Fitting a nanobody to a Streptomyces anti-sigma factor antagonist

The site on this Streptomyces anti-sigma factor antagonist poses a problem of mixed chemistry. Its helices and a loop set leucine, isoleucine and valine, which favor burial, beside serine, histidine, glutamine and arginine, which need polar partners in exchange for any water they lose. The binder, a nanobody, has to accommodate both kinds.

Target sequence: MTIHQPQPATPGPLPVNAPHGDFDEDTLPPLEIRIREAVNTHGGLILDAGNITFGDSTFLHLLLATHQQADLRIAAPSPAVTRLISIVGADQVLSIHPTVEAALHG

Starting nanobody: ELQLVESGGGLVQAGGSLTVSCAASGRTSEIQLMGWSRQAPGKERELVAVIFSHGSTYYADTVKGRFTISRDNAKNTLYLQMNSLKPEDTAMYYCAAQIPSEPNYTYWGQGTQVTVSG

Predicted starting complex, target first:
């Protein structure tokens, strides 16, 4: 390792986070911590939403806030997440991808 | 049932200001979020701003710094104060609300027209 190594011109690959289960005010904090860490370290993340079975308006707020601060890509949203992000038309703002592979390419 | 009625739209010159309002009735104590979306002719509806029950807000980048969403819980009324209006803000503005017992359903109003000339 050299004494000085320049930063890449583009960010490195985004980490994939694939949470399972229900996310509401009581269950969201561990996911929120992992998202914050990914944003701080990598400038964003891919959220594999295929195994999320429920999300409420607190989860929707987390998604919108993360999108505004960082490169958030939502991949393979479950039916529950698909319905959640359609609330108030948020799906027109969020970066949504049919698969994790599609989200990796961008 | 929850009903939403928008008002306050109109014609305004570019650079001007306008406030639109949304009166909510029925089940108003259950509302967990409210928001504004807009639809210009020939375009898809787009999210403008959201206010959550805990007071946090979201603004689309195209309006951030110019628009302010607020809610008067005593009057069950949602507001959108629009400043520094541009012709591209011309649209039908729709009020939206969501309640936790119906987590997959958005209540929409019929809209109020905002036209920015100049």
């Amino acid at each position: 390792m050299t004494i000085h190594q320049p930063q890449p011109a583009t960010p490195g690959p985004l980490p994939v986070n694939a949470p399972h289960g229900d996310f509401d005010e009581d269950t969201l904090p561990p996911l929120e911590i992992r998202i914050r860490e990914a944003v701080n370290t990598h400038g964003g993340l891919i959220l594999d939403a295929g195994n999320i079975t429920f999300g409420d308006s607190t989860f929707l707020h987390l998604l919108l806030a993360t999108h505004q601060q960082a490169d958030l890509r939502i991949a393979a949203p479950s039916p529950a997440v698909t319905r959640l992000i359609s609330i108030v038309g948020a799906d027109q703002v969020l970066s949504i991808h049919p698969t994790v592979e599609a989200a990796l390419h961008g | 049932e929850l009903q939403l009625v928008e008002s306050g739209g109109g014609l305004v010159q570019a650079g001007g200001s306008l406030t639109v309002s949304c009166a909510a009735s029925g089940r108003t104590s259950e509302i967990q979020l409210m928001g504004w979306s807009r639809q210009a002719p020939g375009k898809e509806r787009e999210l403008v701003a959201v206010i959550f029950s805990h007071g946090s807000t979201y603004y689309a980048d195209t309006v951030k710094g110019r628009f302010t969403i607020s809610r008067d819980n005593a009057k069950n009324t949602l507001y959108l104060q629009m400043n520094s209006l541009k012709p591209e803000d011309t649209a039908m503005y729709y009020c939206a609300a969501q309640i936790p017992s119906e987590p997959n359903y958005t209540y929409w109003g019929q809209g109020t027209q905002v036209t920015v000339s100049g």

Numbering runs sequentially along each chain and follows no antibody scheme. Every structure and binding outcome here comes from computation, not experiment. Each mutant is made from the running best, initially the starting nanobody.

Q: Does F52Y+N104H improve the binder's predicted affinity?

A: No, predicted affinity drops sharply. In the starting design, binder Phe52 lies against target Ser57 and His61, while binder Asn104 hydrogen-bonds to target Arg83. The mutant cannot be placed reliably, so the fate of these contacts is unknown.

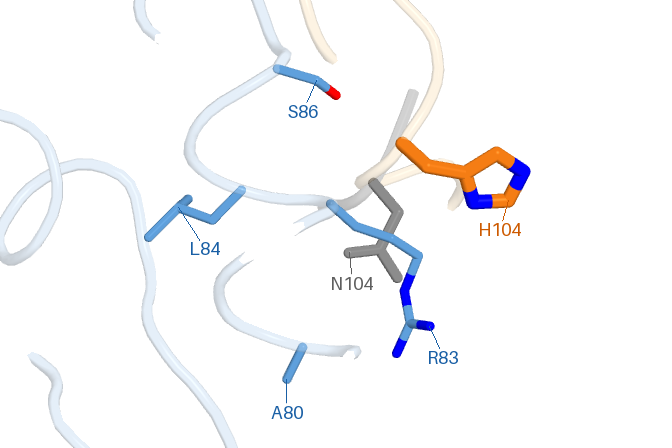
N104H near target Arg83 and Leu84, with the old side chain gray, the new one orange and target residues blue. Each close-up shows one of several predicted models, with close polar atoms joined by dashes; the description keeps to bonds found in a majority of the models.

Q: Would F52S+H54Q+A96V bind better or worse than the running best?

A: Far worse, by prediction. Serine removes the ring resting on target Ser57 and His61, whereas the original binder His54 and Ala96 only graze target His61 and Val88, respectively. No dependable structure emerges to show which mutation matters.

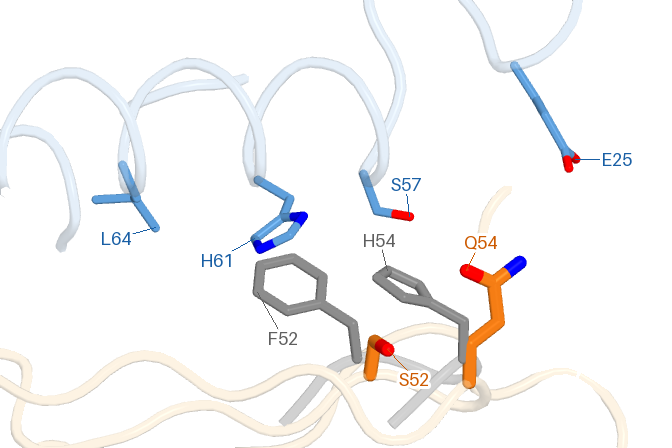
F52S and H54Q, laid onto the earlier design's pose, near target Ser57 and His61.

Q: Which label fits Q32S+Q98M+N104R: beneficial, detrimental or neutral?

A: Strongly detrimental to predicted binding. The replaced residues hydrogen-bond to target Ser57 and Arg83 and touch target Ile87. An arginine facing Arg83 could be repelled, but that is an inference, since the mutant's placement is uncertain.

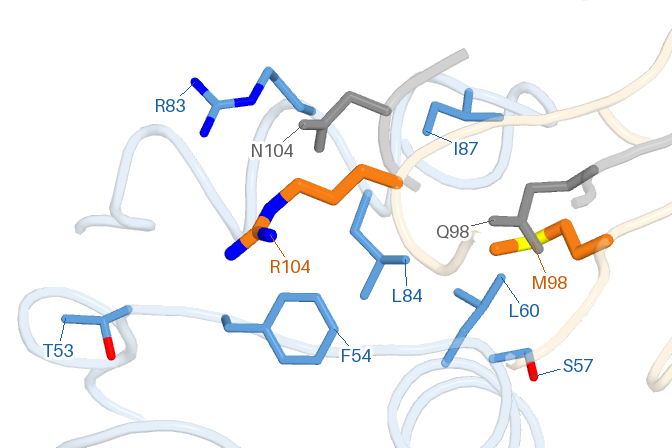
N104R and Q98M with target Arg83, Leu84 and Ile87.

Q: Is A96W+T106M expected to improve affinity?

A: No, expected affinity falls steeply. Both positions face target Val88, whose backbone hydrogen-bonds to binder Thr106. Methionine lacks the hydroxyl and tryptophan may crowd the loop, though there is no trustworthy pose to check.

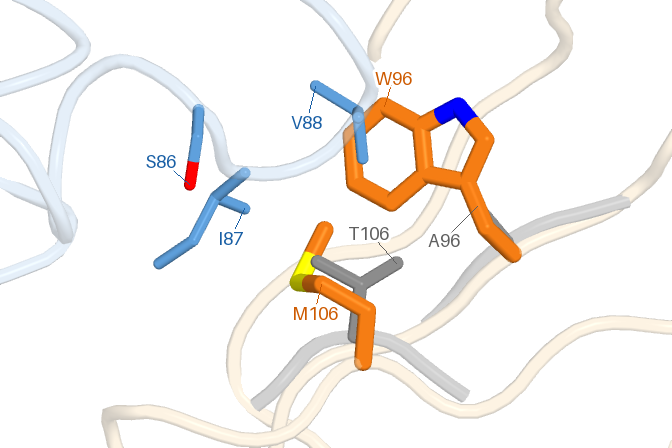
T106M and A96W, overlaid on the earlier design's pose, beside target Ile87 and Val88.

Q: Would L33Y+S56N+Y58W bind better or worse than the running best?

A: Worse, in the prediction. Binder Tyr33 trades target Val88 for Ser57, Leu60 and Ile87, binder Asn56 stays on target His61, and binder Trp58 adds target Val93. However, binder Gln32 loses its hydrogen bond to Ser57, and binder Thr106 leaves Val88. The larger rings may gain contacts at their neighbors' expense.

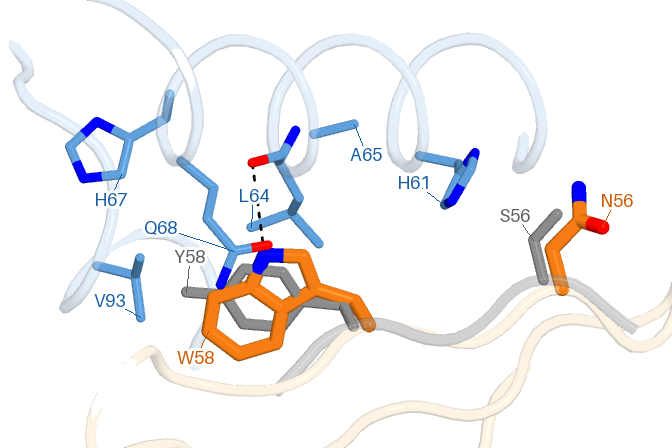
Y58W and S56N with target His61, Leu64, Gln68 and Val93.

Q: Is F52M+S56R+N104S beneficial, detrimental or neutral?

A: Detrimental, with a large predicted loss. Binder Phe52 and Ser56, both in CDR2, originally share target His61, and binder Asn104 bonds to target Arg83. With no reliable arrangement for the mutant, contacts cannot identify the cause.

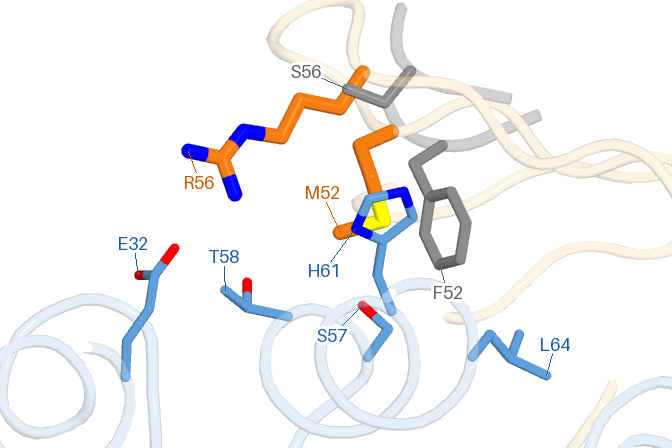
F52M and S56R near target Ser57, Thr58 and His61.

Q: Does L33K+F52I+T106V raise computed affinity?

A: No, computed affinity drops greatly, and the binding geometry is unresolved. Lysine puts a charge where leucine touches the nonpolar target Val88, which is plausibly costly. The ring against target His61 and the hydroxyl beside Val88 also disappear.

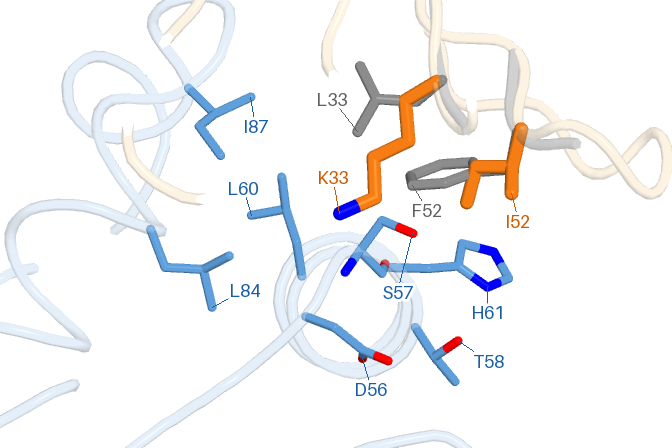
L33K and F52I, laid onto the earlier design's pose, near target Ser57, Leu60 and His61.

Q: Would F52L+S56G+Y59L bind better or worse than the running best?

A: Worse, as modelled. Binder Leu52 keeps target His61 but loses Ser57, binder Gly56 only brushes His61, and binder Leu59 lacks the old backbone hydrogen bond to target Gln68. New contacts elsewhere, including one from the binder Thr57 backbone to His61, apparently fail to compensate.

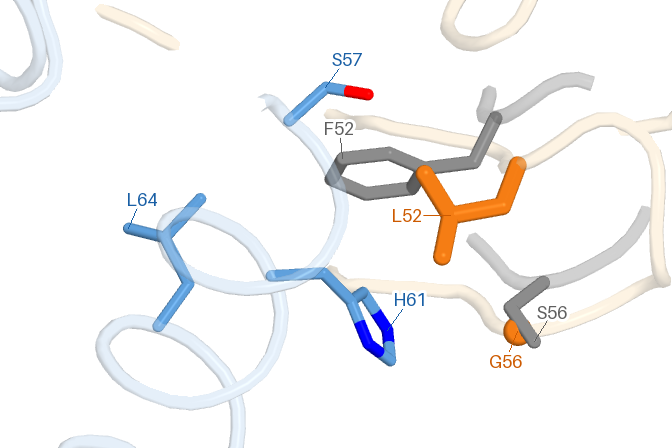
F52L and S56G with target Ser57, His61 and Leu64.

Q: Which label suits L33F+Q98R+N104Q: beneficial, detrimental or neutral?

A: Severely detrimental in the prediction, with no settled pose. The original residues meet target Val88, Ile87 and Arg83, respectively. Binder Arg98 may be a poor match for greasy Ile87 and the positive Arg83 nearby.

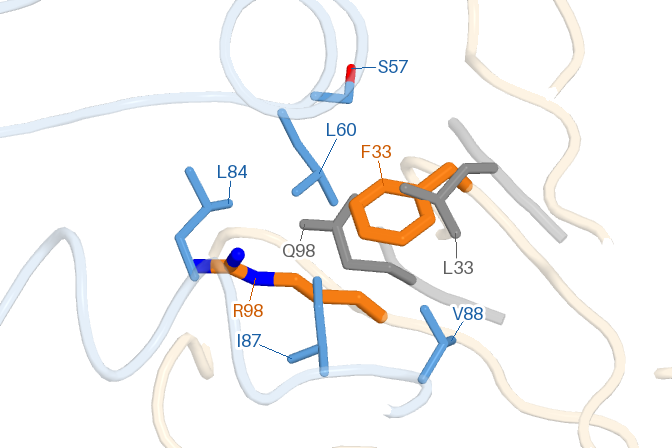
L33F and Q98R near target Leu60, Ile87 and Val88.

Q: Does F52Y+T106W improve predicted affinity?

A: No, predicted affinity is far lower. Tyrosine adds a hydroxyl to the ring beside target Ser57 and His61, and tryptophan replaces the small threonine bonded to the target Val88 backbone. Crowding is possible, but the complex is too uncertain to confirm it.

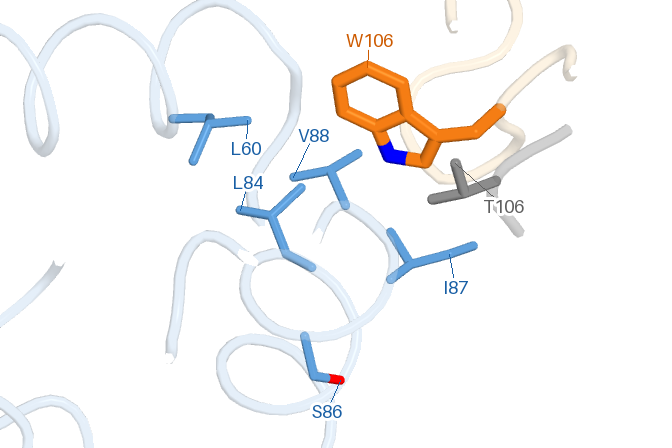
T106W beside target Ser86, Ile87 and Val88.

Q: Would Q32L+S56R+Y58F bind better or worse than the running best?

A: Much worse, by computation. Leucine cannot make the side-chain hydrogen bond that binder Gln32 offers target Ser57. The other mutations alter residues lying along target His61, Leu64 and Gln68. Without a credible pose, the cause stays open.

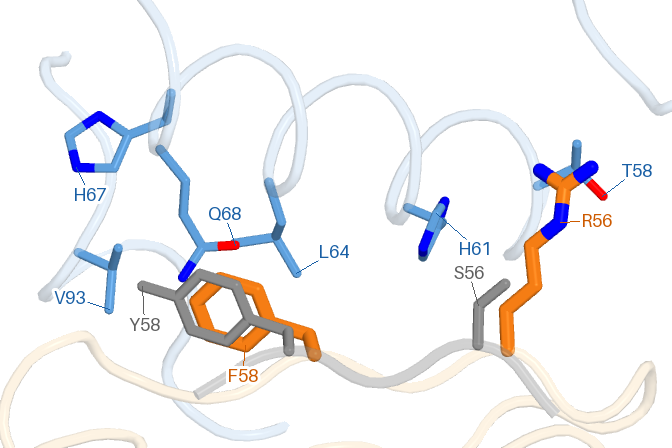
Y58F and S56R near target His61, Leu64 and Gln68.

Q: Is Q98W+N104D beneficial, detrimental or neutral?

A: Beneficial to predicted binding, and this mutant becomes the running best. Binder Asp104 turns the hydrogen bond with target Arg83 into a salt bridge, while binder Trp98 meets target Ile87 with a broad ring in place of a polar amide. Binder Phe52 also reaches target Leu60. The better matching of charge and nonpolar surface seems to outweigh the losses: binder Leu47 leaves target Ala90 and Val93, and binder Thr106 loses its hydrogen bond to target Val88. Neither mutation can be credited alone.

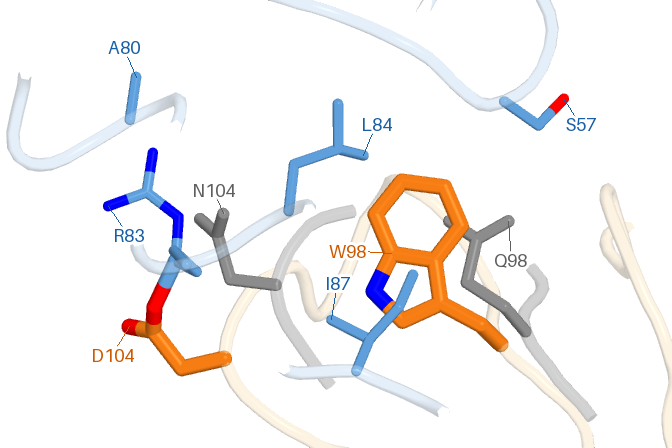
N104D and Q98W with target Arg83, Leu84 and Ile87.

Q: Is F52M+S53A+Y58F expected to improve affinity?

A: No, expected affinity drops sharply. Binder Met52 retains target His61 but gives up Ser57 and Leu60, and binder Ala53 loses a faint contact with Ser57. Binder Phe58 keeps target Leu64 and Gln68 and adds Val93. Thinner coverage of the helix may contribute, though the contacts do not clearly explain so large a loss.

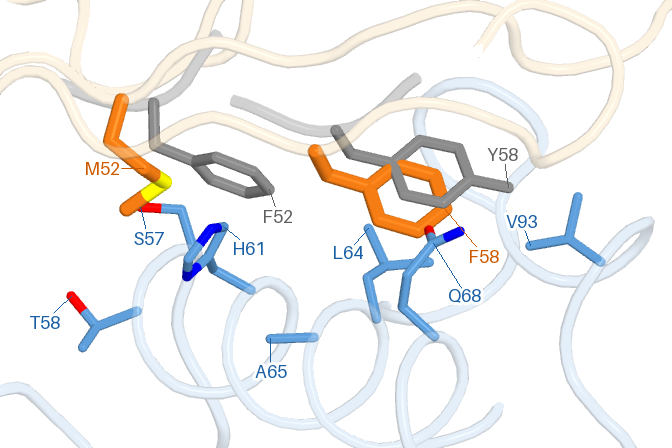
F52M and Y58F with target Ser57, His61, Leu64 and Gln68.

Q: Would Q32D+L33I+H54N bind better or worse than the running best?

A: Better, by prediction, so all three mutations are carried forward. In the design being mutated, binder Leu33 rests only on target Ser57, whereas Ile33 also reaches target Ile87 and Val88. Binder Asp32 maintains hydrogen bonding to Ser57, and binder position 54 makes no lasting contact before or after. Binder Leu47 regains target Ala90 and Val93, and the binder Arg45 backbone bonds to target Gln92. Fuller burial of the nonpolar patch is a plausible reason for the gain.

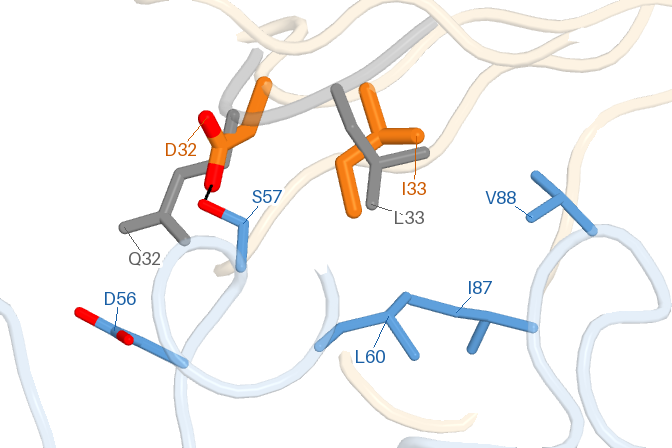
L33I and Q32D with target Ser57, Ile87 and Val88.

Q: Which label fits F52Q+S56Y+T106I: beneficial, detrimental or neutral?

A: Detrimental, by a wide computed margin. Binder Gln52 loses target Leu60 and His61, binder Tyr56 stays on His61, and binder Ile106 shifts from target Val88 to Ile87. Binder Tyr59 and Asp61 both lose their hydrogen bonds to target Gln68, while binder Asp32 approaches the likewise negative target Asp56. Together these suggest an unfavorable shift along the helix.

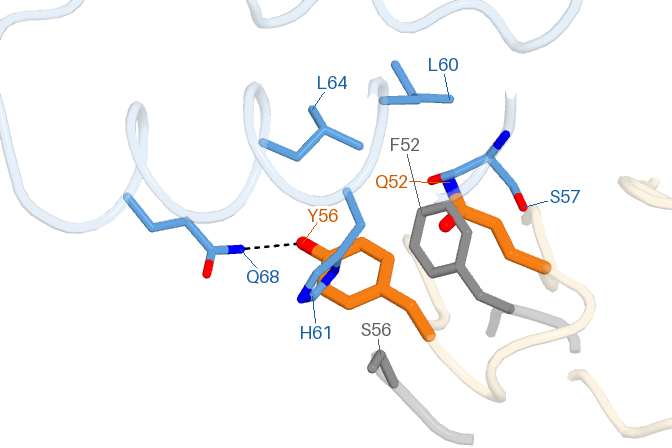
F52Q and S56Y near target Ser57, Leu60 and His61.

Q: Does Y59L+I99T+T106S improve modelled affinity?

A: Yes, modelled affinity improves, making this the running best. Binder Ser106 hydrogen-bonds to the backbone of target Val88, a residue that Thr106 now merely touches. Binder Val50 and Ala96 also close onto Val88, perhaps because serine leaves more room. Binder Leu59 keeps the backbone bond to target Gln68, and binder position 99 stays out of steady contact. The bond from binder Arg45 to target Gln92 is lost, and each mutation's share of the gain is unknown.

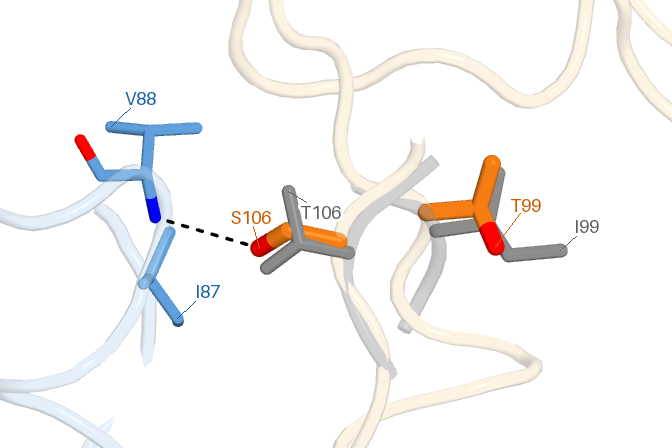
T106S and I99T with target Ile87 and Val88.

Q: Would S56K+L59H+A96K bind better or worse than the running best?

A: Worse, as computed. Binder Lys56 and His59 preserve the contacts with target His61 and Gln68. Binder Lys96 gains a hydrogen bond to the target Val88 backbone, but binder Ser106 loses its own, binder Trp108 leaves Val88, and binder Leu47 leaves target Ala90. A long, charged side chain may displace its neighbors around this loop.

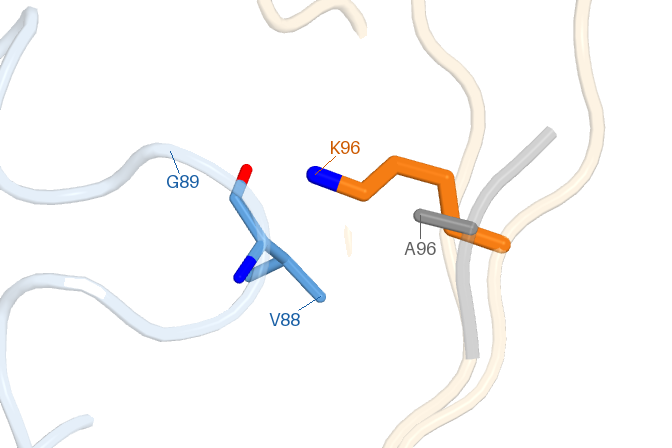
A96K beside target Val88 and Gly89.

Q: Is D32E+L59Y+P100R beneficial, detrimental or neutral?

A: Detrimental to predicted binding. Binder Glu32 and Tyr59 keep the hydrogen bonds to target Ser57 and Gln68, and binder Arg100 adds a salt bridge with target Asp56 where proline has no steady contact. The contacts do not explain the decline, though losing proline could loosen CDR3.

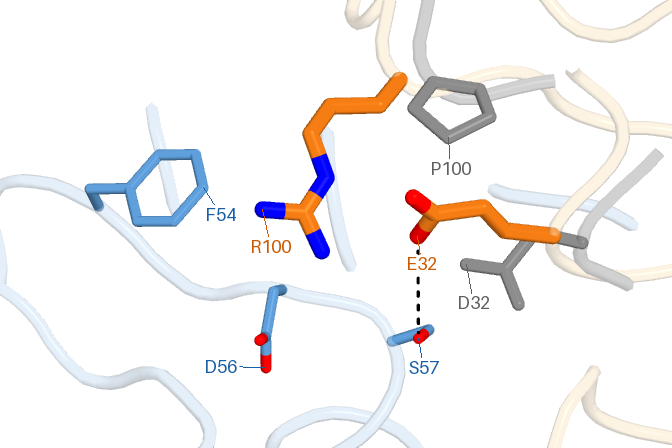
D32E and P100R near target Phe54, Asp56 and Ser57.

Q: Does F52A+S106L improve predicted affinity?

A: No, predicted affinity is about steady, and the running best stays. Binder Ala52 keeps target Ser57 but loses Leu60 and His61, while binder Leu106 exchanges the hydrogen bond to target Val88 for contact with Ile87. Binder Asp32 gains hydrogen bonds to Ser57 but nears target Asp56, and some nonpolar contacts elsewhere vanish. The contacts do not readily explain the tie, which shows that the Phe52 ring is dispensable in at least this setting.

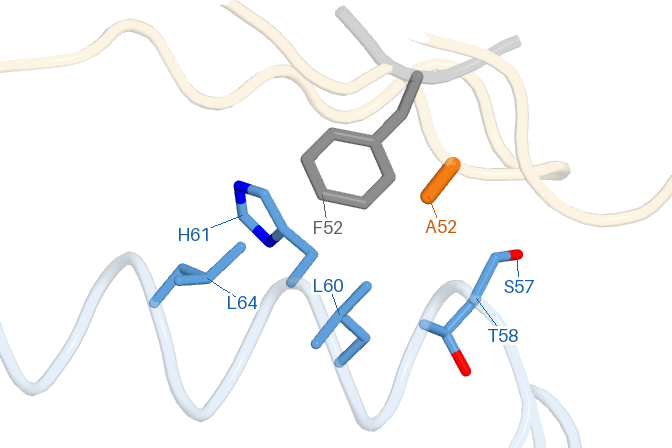
F52A with target Ser57, Leu60 and His61.

The best design overall carries Q32D+L33I+H54N+Y59L+Q98W+I99T+N104D+T106S. It is predicted to bind far better than the start, with a confidently modelled interface.

Final nanobody: ELQLVESGGGLVQAGGSLTVSCAASGRTSEIDIMGWSRQAPGKERELVAVIFSNGSTYLADTVKGRFTISRDNAKNTLYLQMNSLKPEDTAMYYCAAWTPSEPDYSYWGQGTQVTVSG

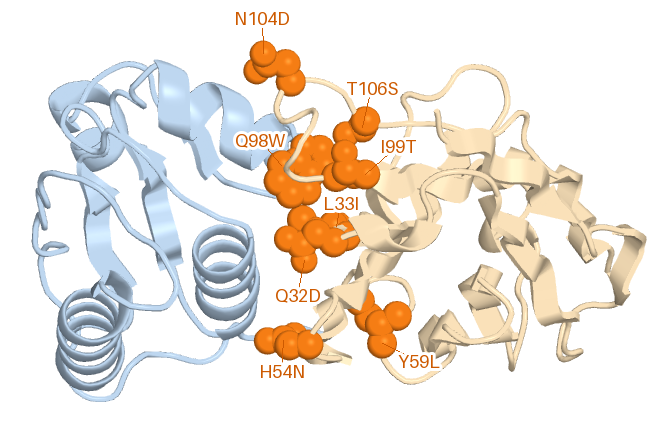
The whole final complex, with the target pale blue, the binder pale orange and side chains that differ from the start as orange spheres.

The predictions favor a nonpolar cover for target Ile87 and Val88, supplied by binder Ile33, Val50, Ala96, Trp98 and Trp108, with binder Leu47 on target Ala90 and Val93. Around it they favor short polar partners: binder Asp104 for target Arg83, binder Asp32 for target Ser57, and binder Ser106 for the Val88 backbone. Along the helix, binder Phe52, Ser56 and Tyr58 cover target Leu60, His61 and Leu64, while binder Asp61 and the backbone at position 59 hold target Gln68.

The predictions argue against bulk at binder position 96, long or large side chains at 56, and positive charge at 33, 98 or 104. Phenylalanine is the safest choice at 52, since every mutant replacing it fares worse except the one pairing alanine with Leu106. Because the mutations always come in groups, these preferences are inferred from combinations, and they point to a binder that buries the target's nonpolar loop without crowding it or breaking the hydrogen bonds around it.